# Designing a Minibinder Against a Single-Stranded DNA-Binding Protein

The target is the single-stranded DNA-binding protein from Demequina, shown here in a form that may be only one domain of it.

Target sequence: MFRTRASLSGFIVSEPALTATERGDARLYVRVGQEHFHRGEDGSFTPLEPTFHDLVVFGRTAERAAEHLAKGDRFIAEGRIRRFTRVGTDGVETDAEEFVAARIGHDVARTSYTVERARRAKQEAPAAPEETATQPTPPTLTA

Starting minibinder sequence: GEAAMADLVQLMVEGANEEAFDIAFARLRDMDPAEVQRFIAFAEREVPKLSPKEKRQALETMREIAEDLRDEHDFTGFLAFLEREANQ

Backbone model:
Amino acid sequence: MFRTRASLSGFIVSEPALTATERGDARLYVRVGQEHFHRGEDGSFTPLEPTFHDLVVFGRTAERAAEHLAKGDRFIAEGRIRRFTRVGTDGVETDAEEFVAARIGHDVARTSYTVERARRAKQEAPAAPEETATQPTPPTLTA
Amino acid sequence: GEAAMADLVQLMVEGANEEAFDIAFARLRDMDPAEVQRFIAFAEREVPKLSPKEKRQALETMREIAEDLRDEHDFTGFLAFLEREANQ
Repeated sequence: MFRTRASLSGFIVSEPALTATERGDARLYVRVGQEHFHRGEDGSFTPLEPTFHDLVVFGRTAERAAEHLAKGDRFIAEGRIRRFTRVGTDGVETDAEEFVAARIGHDVARTSYTVERARRAKQEAPAAPEETATQPTPPTLTA
Repeated sequence: GEAAMADLVQLMVEGANEEAFDIAFARLRDMDPAEVQRFIAFAEREVPKLSPKEKRQALETMREIAEDLRDEHDFTGFLAFLEREANQ
């Protein structure tokens, strides 16, 4: 099967729901919305009804997204559309779609936040040498 | 451990199932480099033992995921292995 990466952007509509798969993997479910516009022949923009979609995330990304995404947040995701048939308890089949996000983050243009960056290197470790600031008698050092 | 790596290979054997694929993708994406090396070693040992039908599906799934993640992990040797196995 050929799989490509698509992008999806929009806003979070529901409280993100974090659960586990039968195999124990983290799974995030959230409802998202997209705004749409019609561009007239004169260049004007008219808003259309928003559309709403299911978004899922797996694994550590799901856990991190649950910590950081909330209703109203603007997001960008990279992933793919999954299509399937949903059968209700009444036996009625409906077609369904969900976006399975491989990556998701806040839309930087629409979000105010700070970034905590991963450490590039350990803090300079003066520790061992400070233990070496020894007296003229036998030095005491910790390894 | 071995059980976790075996479960991941089984998900990849089942990779025509889209949820199994998505779970396998997420697990491999989330590995650190040492875990990736252990998975590669495990897969190189165990994939040749699969039935022909299971092997074809596992190879297809493994290739798709490894290609997708190659900017995140070094899969150069693994992709070469997958290509050789697919041509047998």

Every structure here is computed, and every change in binding is a structure prediction model's judgement of the interface, not a laboratory measurement.

## 1. Ala26Leu

Q: Ala26, on the binder's helix 2, packs its small side chain against the target's Phe58. What happens when a larger hydrophobic residue takes its place in the starting design?

A: The substitution is predicted to strongly destabilize the complex, so the starting design stays the best design so far. The model no longer settles on a binding arrangement, leaving no new contacts to read. Leucine's extra bulk may not fit here.

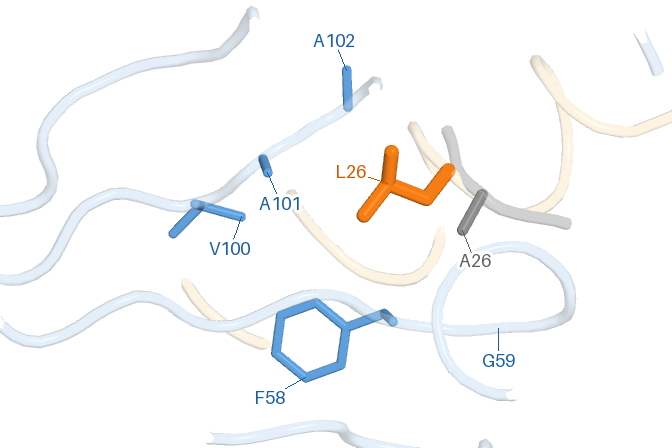
Close-up of Ala26Leu near the target's Phe58, Gly59, Val100, Ala101 and Ala102, with the old side chain gray, the new one orange and the target's residues blue. In every panel, a dashed line is a polar contact in that particular model; the discussion ignores those that don't recur across predictions.

## 2. Leu11Asn/Ala26Tyr/Arg27Ile

Q: On helix 1, Leu11 packs on the target's Arg23. On helix 2, Ala26 packs on Phe58, while Arg27 forms a salt bridge with Asp25 despite sitting near the like-charged Arg23. Can all three change at once?

A: This design is expected to be a far weaker binder, and it is not kept. Its pose is too uncertain to show any replacement contacts. Losing the Arg27 charge that pairs with Asp25 may contribute, but the three effects cannot be separated.

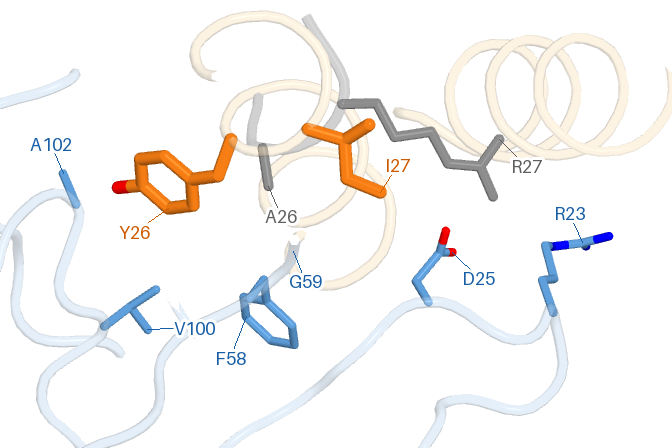
Close-up of Ala26Tyr and Arg27Ile near the target's Arg23, Asp25, Phe58, Gly59, Val100 and Ala102.

## 3. Ile23Arg/Asp68Trp

Q: Ile23, on helix 2, packs against the target's Thr21, Asp25 and Phe58. Asp68, on helix 4, forms a salt bridge with Arg5 and also hydrogen-bonds to it through its own backbone. What if the first becomes charged and the second aromatic?

A: Predicted affinity decreases sharply, and the starting design remains the reference. Again the model finds no dependable placement. One plausible factor is that tryptophan cannot replace aspartate's negative charge beside Arg5, though the pair hides each substitution's share.

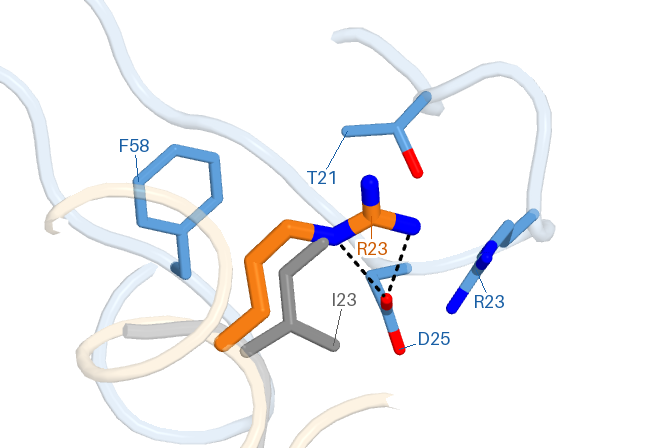
Close-up of Ile23Arg near the target's Thr21, Arg23, Asp25 and Phe58.

## 4. Ala4Glu/Glu18Gly/Ala20His

Q: Ala4, on helix 1, and Ala20, on helix 2, make no steady contact with the target. Glu18, in the loop between those helices, forms a salt bridge with the target's Arg80 and packs on Arg82. Does the interface need that glutamate?

A: The combination is predicted to be advantageous, and all three substitutions are carried forward. Gly18 now hydrogen-bonds to Arg80 through its own backbone, His20 lightly grazes Arg23, and Glu4 touches nothing steadily. Elsewhere, Asp68 gains packing on Arg5. These contacts do not clearly explain the gain, and no single substitution can claim it.

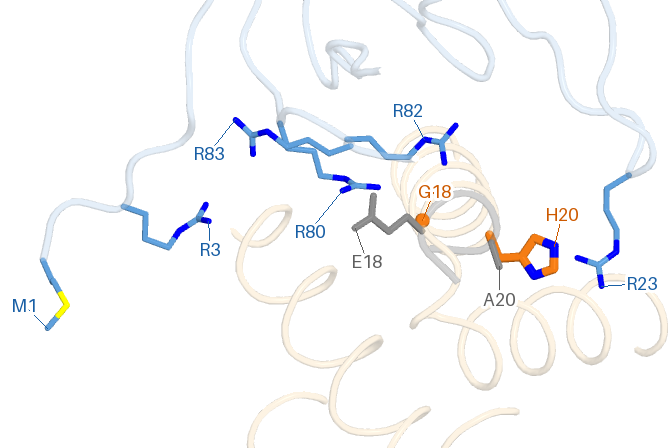
Close-up of Glu18Gly and Ala20His near the target's Met1, Arg3, Arg23, Arg80, Arg82 and Arg83.

## 5. Leu11Ile/Asp22Asn/Asp30Glu

Q: Leu11 packs on the target's Arg23. On helix 2, Asp22 packs on Phe58 and Val100 and forms a salt bridge with Arg80, while Asp30 packs on Arg60 and hydrogen-bonds with its backbone. How much do three conservative-looking changes matter?

A: They are computed to be highly unfavorable together, so the best design so far is unchanged. Ile11 still packs on Arg23, and Glu30 reaches the backbones of Arg60 and Thr61. Asn22 keeps its packing but loses the salt bridge, a likely cost of removing its charge, though the blame may be shared.

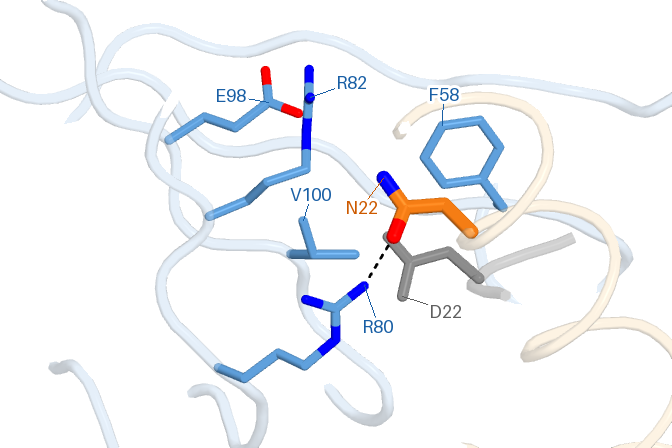
Close-up of Asp22Asn near the target's Phe58, Arg80, Arg82, Glu98 and Val100.

## 6. Leu11Ala/Arg29Val

Q: Leu11 packs on the target's Arg23. Arg29, on helix 2, hydrogen-bonds to the backbones of Phe58 and Ala102 and to Thr61. Can smaller, uncharged side chains serve at both positions?

A: The pair is predicted to be severely damaging and is dropped. Ala11 still packs on Arg23, but Val29 has no steady contact with the target. Valine cannot form the side-chain hydrogen bonds that arginine made, which probably hurts, although Leu11Ala was not tested apart from it.

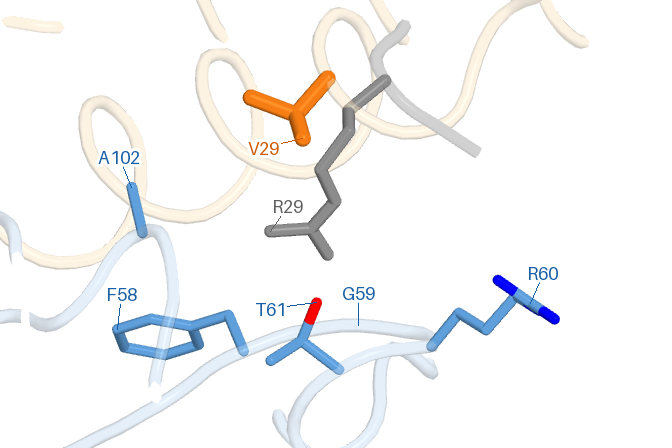
Close-up of Arg29Val near the target's Phe58, Gly59, Arg60, Thr61 and Ala102.

## 7. Ala20Trp, from His20, with Ala26Leu

Q: The best design so far has His20, which only grazes the target's Arg23, and Ala26, which packs on Phe58. What does the double substitution His20Trp/Ala26Leu do?

A: It is expected to be a much weaker binder, despite new packing: Trp20 on Arg23, and Leu26 on both Phe58 and Ala102. Meanwhile Phe25 loses its packing on Ala102, and Arg29 and Asp30 lose hydrogen bonds to the backbones of Phe58 and Arg60. The added bulk may disturb these neighbors. Neither substitution is kept.

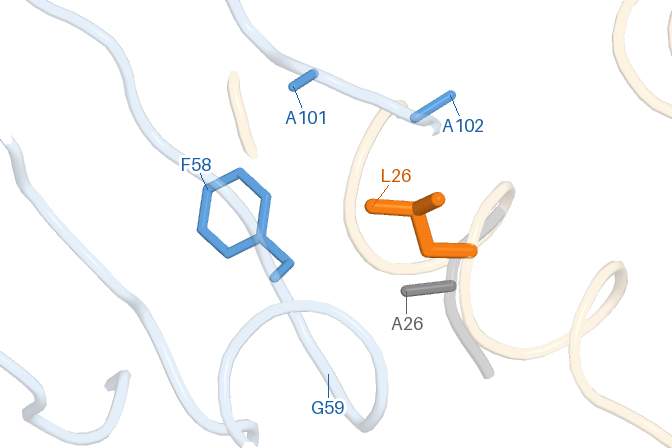
Close-up of Ala26Leu near the target's Phe58, Gly59, Ala101 and Ala102.

## 8. Ala26Asn/Arg27Val

Q: Ala26 packs on the target's Phe58, and next to it Arg27 forms a salt bridge with Asp25. Would a polar residue and a small hydrophobic one do instead?

A: The complex is predicted to be strongly destabilized, and the best design so far stands. No reliable pose emerges. Valine has no charge to pair with Asp25, a reasonable partial explanation, but the two substitutions remain entangled.

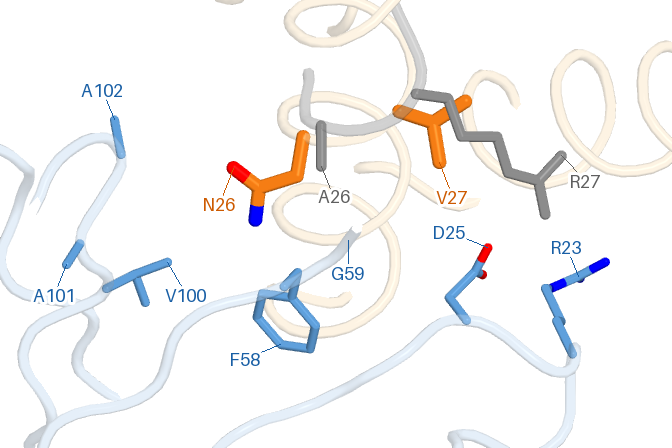
Close-up of Ala26Asn and Arg27Val near the target's Arg23, Asp25, Phe58, Gly59, Val100, Ala101 and Ala102.

## 9. Phe25Glu/Lys49Arg

Q: Phe25, on helix 2, packs on the target's Ala102. Lys49, on helix 3, has no steady contact. Should an aromatic residue give way to a negative charge here?

A: Predicted affinity increases, and both substitutions are carried forward. Glu25 forms a salt bridge with Arg80, a sensible match of opposite charges, while Arg49 still touches nothing steadily. Arg29 trades its backbone hydrogen bonds for packing on Ala102, and Asp22 now pairs with Arg82. The gain belongs to the pair, since neither was tried alone.

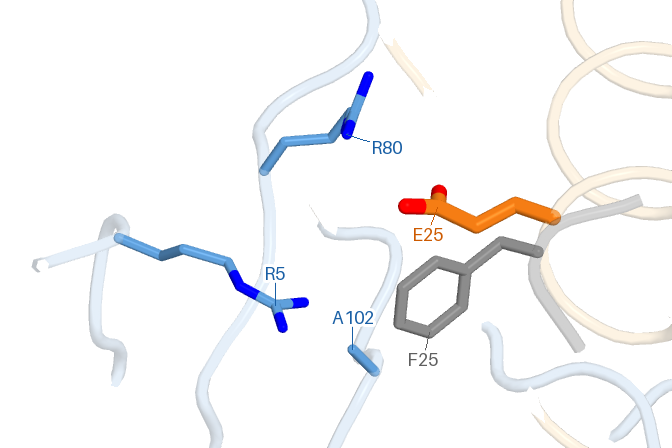
Close-up of Phe25Glu near the target's Arg5, Arg80 and Ala102.

## 10. Ala26Tyr

Q: Ala26 still packs on the target's Phe58. With nothing else altered, can a large aromatic residue that also carries a hydroxyl group improve on it?

A: On its own, the substitution is computed to be very unfavorable, and Ala26 stays. Tyr26 actually gains contacts, packing on Asp25, Phe58 and Gly59 and hydrogen-bonding to Asp25. However, Asp30 loses its hydrogen bond to the backbone of Arg60. Tyrosine's size may force a poorer fit around it.

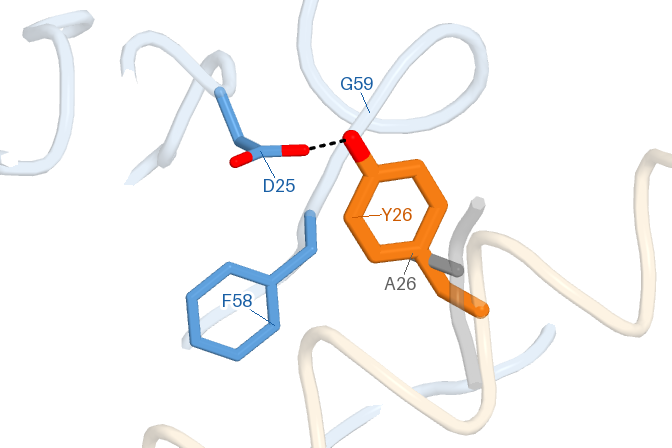
Close-up of Ala26Tyr near the target's Asp25, Phe58 and Gly59.

## 11. Asp22Trp/Ile23Trp

Q: Asp22 packs on the target's Phe58 and Val100 and forms a salt bridge with Arg82. Ile23 packs on Thr21, Asp25 and Phe58. Do two adjacent tryptophans grip better?

A: This design is expected to be a weaker binder and is set aside. Both tryptophans touch more residues than their predecessors, yet Asp22's salt bridge disappears, as do those of Glu14 with Arg23 and Glu25 with Arg80. Lost charge pairing may outweigh the added packing.

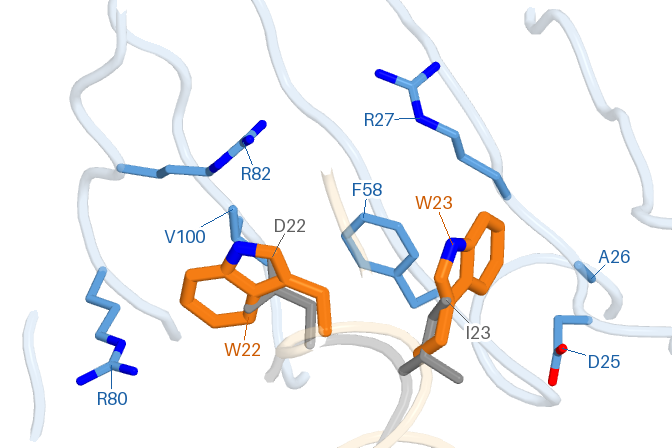
Close-up of Asp22Trp and Ile23Trp near the target's Asp25, Ala26, Arg27, Phe58, Arg80, Arg82 and Val100.

## 12. Asp30Gln/Glu72Gln

Q: Asp30 packs on the target's Arg60 and hydrogen-bonds to its backbone. Glu72, on helix 4, forms a salt bridge with Arg103. Are polar but uncharged side chains enough?

A: The pair is predicted to destabilize the complex, so neither glutamine is kept. Gln30 preserves both of Asp30's contacts, while Gln72 has only a hydrogen bond to Arg103 where there was a salt bridge. Less attraction between opposite charges is a likely factor, with the individual shares unknown.

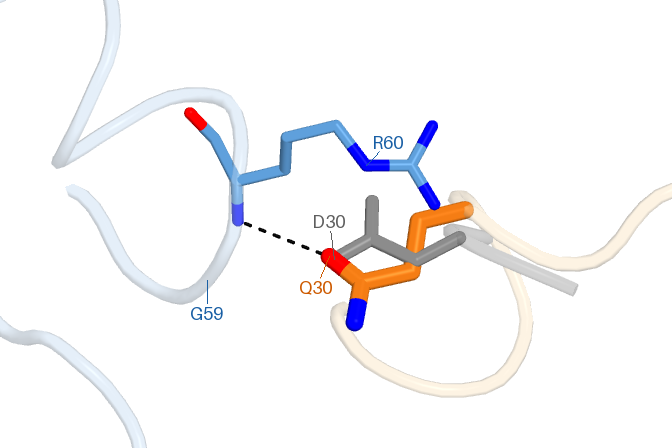
Close-up of Asp30Gln near the target's Gly59 and Arg60.

## 13. Asp22Ser/Ala26Leu/Arg70Ser

Q: Asp22 packs on the target's Phe58 and Val100 and pairs with Arg82, and Ala26 packs on Phe58. Arg70, on helix 4, sits near the like-charged Arg3. Does relieving that repulsion help if the other two also change?

A: The trio is predicted to be severely damaging, and the best design so far remains. The model offers no trustworthy pose, so any benefit from Arg70Ser cannot be seen. Serine's lack of charge at position 22 may be part of the problem.

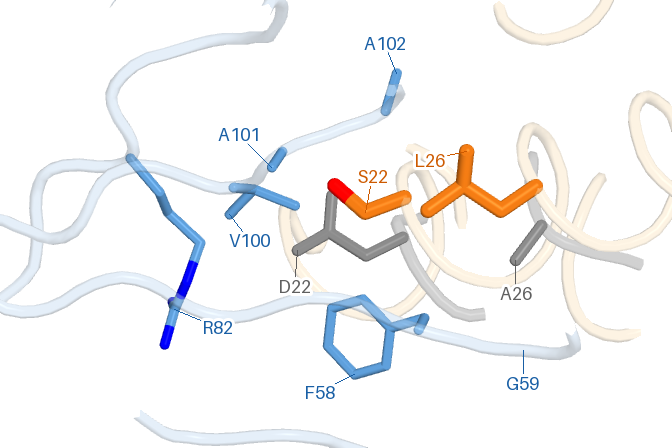
Close-up of Asp22Ser and Ala26Leu near the target's Phe58, Gly59, Arg82, Val100, Ala101 and Ala102.

## 14. Asp7Glu/Asp30Leu

Q: Asp7, on helix 1, forms a salt bridge with the target's Arg23. Asp30 packs on Arg60 and hydrogen-bonds to its backbone. What follows from lengthening one acid and replacing the other with a hydrophobic residue?

A: Predicted affinity decreases greatly, and both aspartates stay. Glu7 merely brushes Arg23, and Leu30 has only faint contact with Gly59, Arg60 and Thr61. Leucine's side chain cannot hydrogen-bond, a probable contributor, but the two losses arrive together.

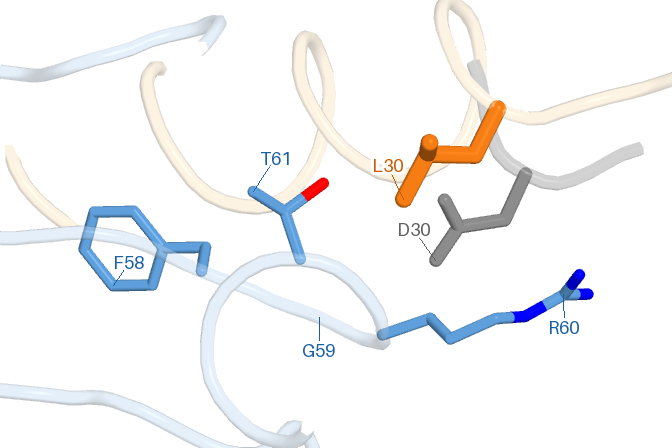
Close-up of Asp30Leu near the target's Phe58, Gly59, Arg60 and Thr61.

## 15. Asp71His

Q: Asp71, on helix 4, makes only slight contact with the target's Arg3. Does a histidine change anything at this edge?

A: The single substitution is computed to be favorable and is carried forward. His71 lightly touches Met1 as well as Arg3. Farther away, Glu19 gains a salt bridge with Arg27, while Asp22 and Glu25 lose theirs with Arg82 and Arg80. The contacts do not explain the improvement.

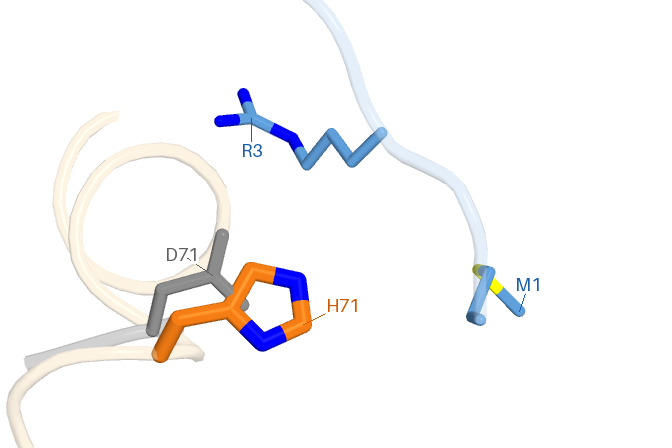
Close-up of Asp71His near the target's Met1 and Arg3.

## 16. Asp7Leu/Glu14Asp/Glu25Lys

Q: Asp7 and Glu14, both on helix 1, form salt bridges with the target's Arg23, and Glu25 now pairs with Arg5. What if one charge is removed, one acid shortened and one charge reversed?

A: The complex is predicted to be strongly destabilized, and none of the three is kept. Leu7 packs on Arg23, Asp14 makes no steady contact, and Lys25 just reaches Ala102. All three salt bridges are gone, a likely collective cost.

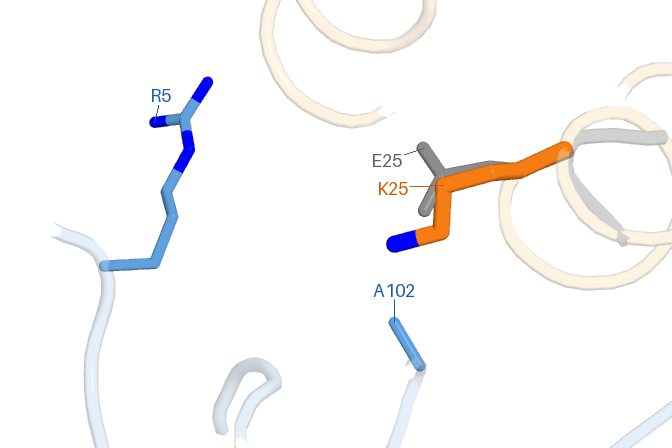
Close-up of Glu25Lys near the target's Arg5 and Ala102.

## 17. Phe21His

Q: Phe21, on helix 2, packs on the target's Arg80. Can another aromatic ring, smaller and more polar, replace it?

A: The substitution is predicted to be tolerated, with essentially no change, so Phe21 is retained. His21 also packs on Arg80, and the shared aromatic character may be why the swap matters so little.

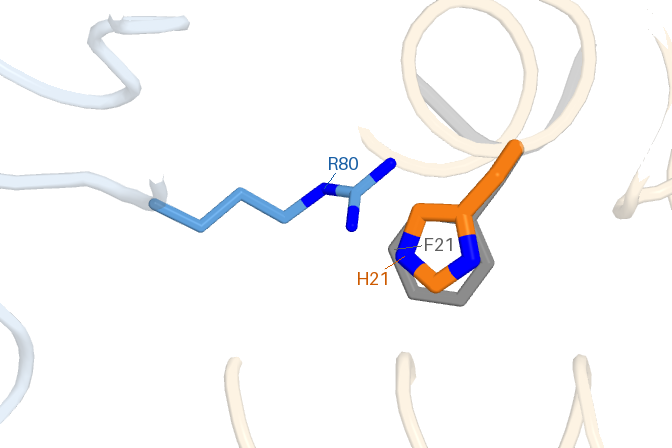
Close-up of Phe21His near the target's Arg80.

## 18. Glu67Lys

Q: Glu67, on helix 4, packs on the target's Arg3 and hydrogen-bonds to it through its own backbone. Does reversing its charge matter?

A: Alone, Glu67Lys is expected to give a weaker binder, and it is not kept. Lys67 loses steady contact with the target, plausibly because its positive charge is repelled by Arg3.

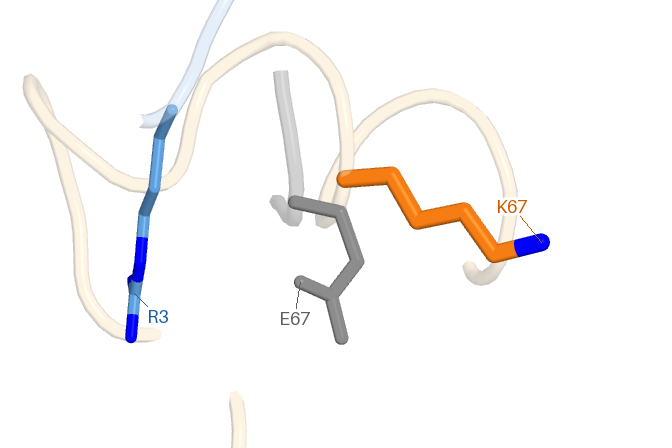
Close-up of Glu67Lys near the target's Arg3.

## The best design and what this target wants

The overall best is the design that gained Asp71His. It also carries Ala4Glu, Glu18Gly, Ala20His, Phe25Glu and Lys49Arg, and is predicted to bind far more strongly than the starting design.

Final binder sequence: GEAEMADLVQLMVEGANGEHFDIAEARLRDMDPAEVQRFIAFAEREVPRLSPKEKRQALETMREIAEDLRHEHDFTGFLAFLEREANQ

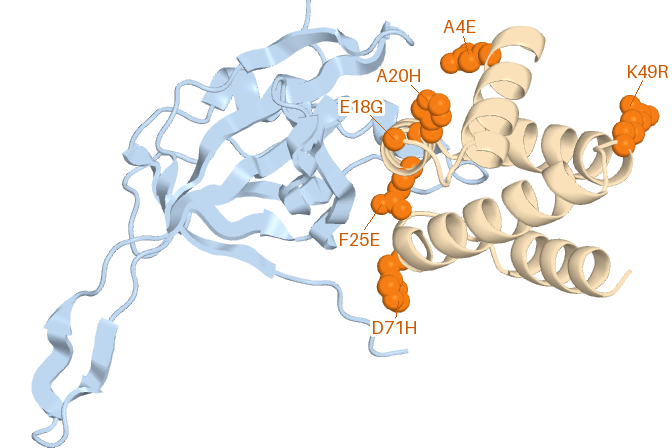
The whole final complex, with the target pale blue, the binder pale orange and the side chains that differ from the start shown as orange spheres.

What does this target want from a binder? Its contact surface is rich in arginine, so the predictions favor acids placed to meet them: Asp7 and Glu14 at Arg23, Asp22 at Arg80, Glu25 at Arg5, Asp68 at Arg3 and Arg5, and Glu72 at Arg103. Most of the evidence comes from combined substitutions, so each acid's own weight is uncertain. Glu67Lys, tested alone, does argue against a positive charge beside Arg3.

Helix 2 carries the center. Position 26 favors small alanine: leucine and tyrosine each fail alone, and asparagine fails in combination. Ile23 supplies hydrophobic packing around Phe58, Arg27 pairs with the target's Asp25, and Arg29 and Asp30 hydrogen-bond to the target's backbone. Replacements at these four positions fare badly, but always alongside other changes. Position 21 accepts either phenylalanine or histidine.

The predictions therefore favor keeping acids near the arginines, avoiding bulk at position 26, and not counting on extra contacts alone to mean stronger binding.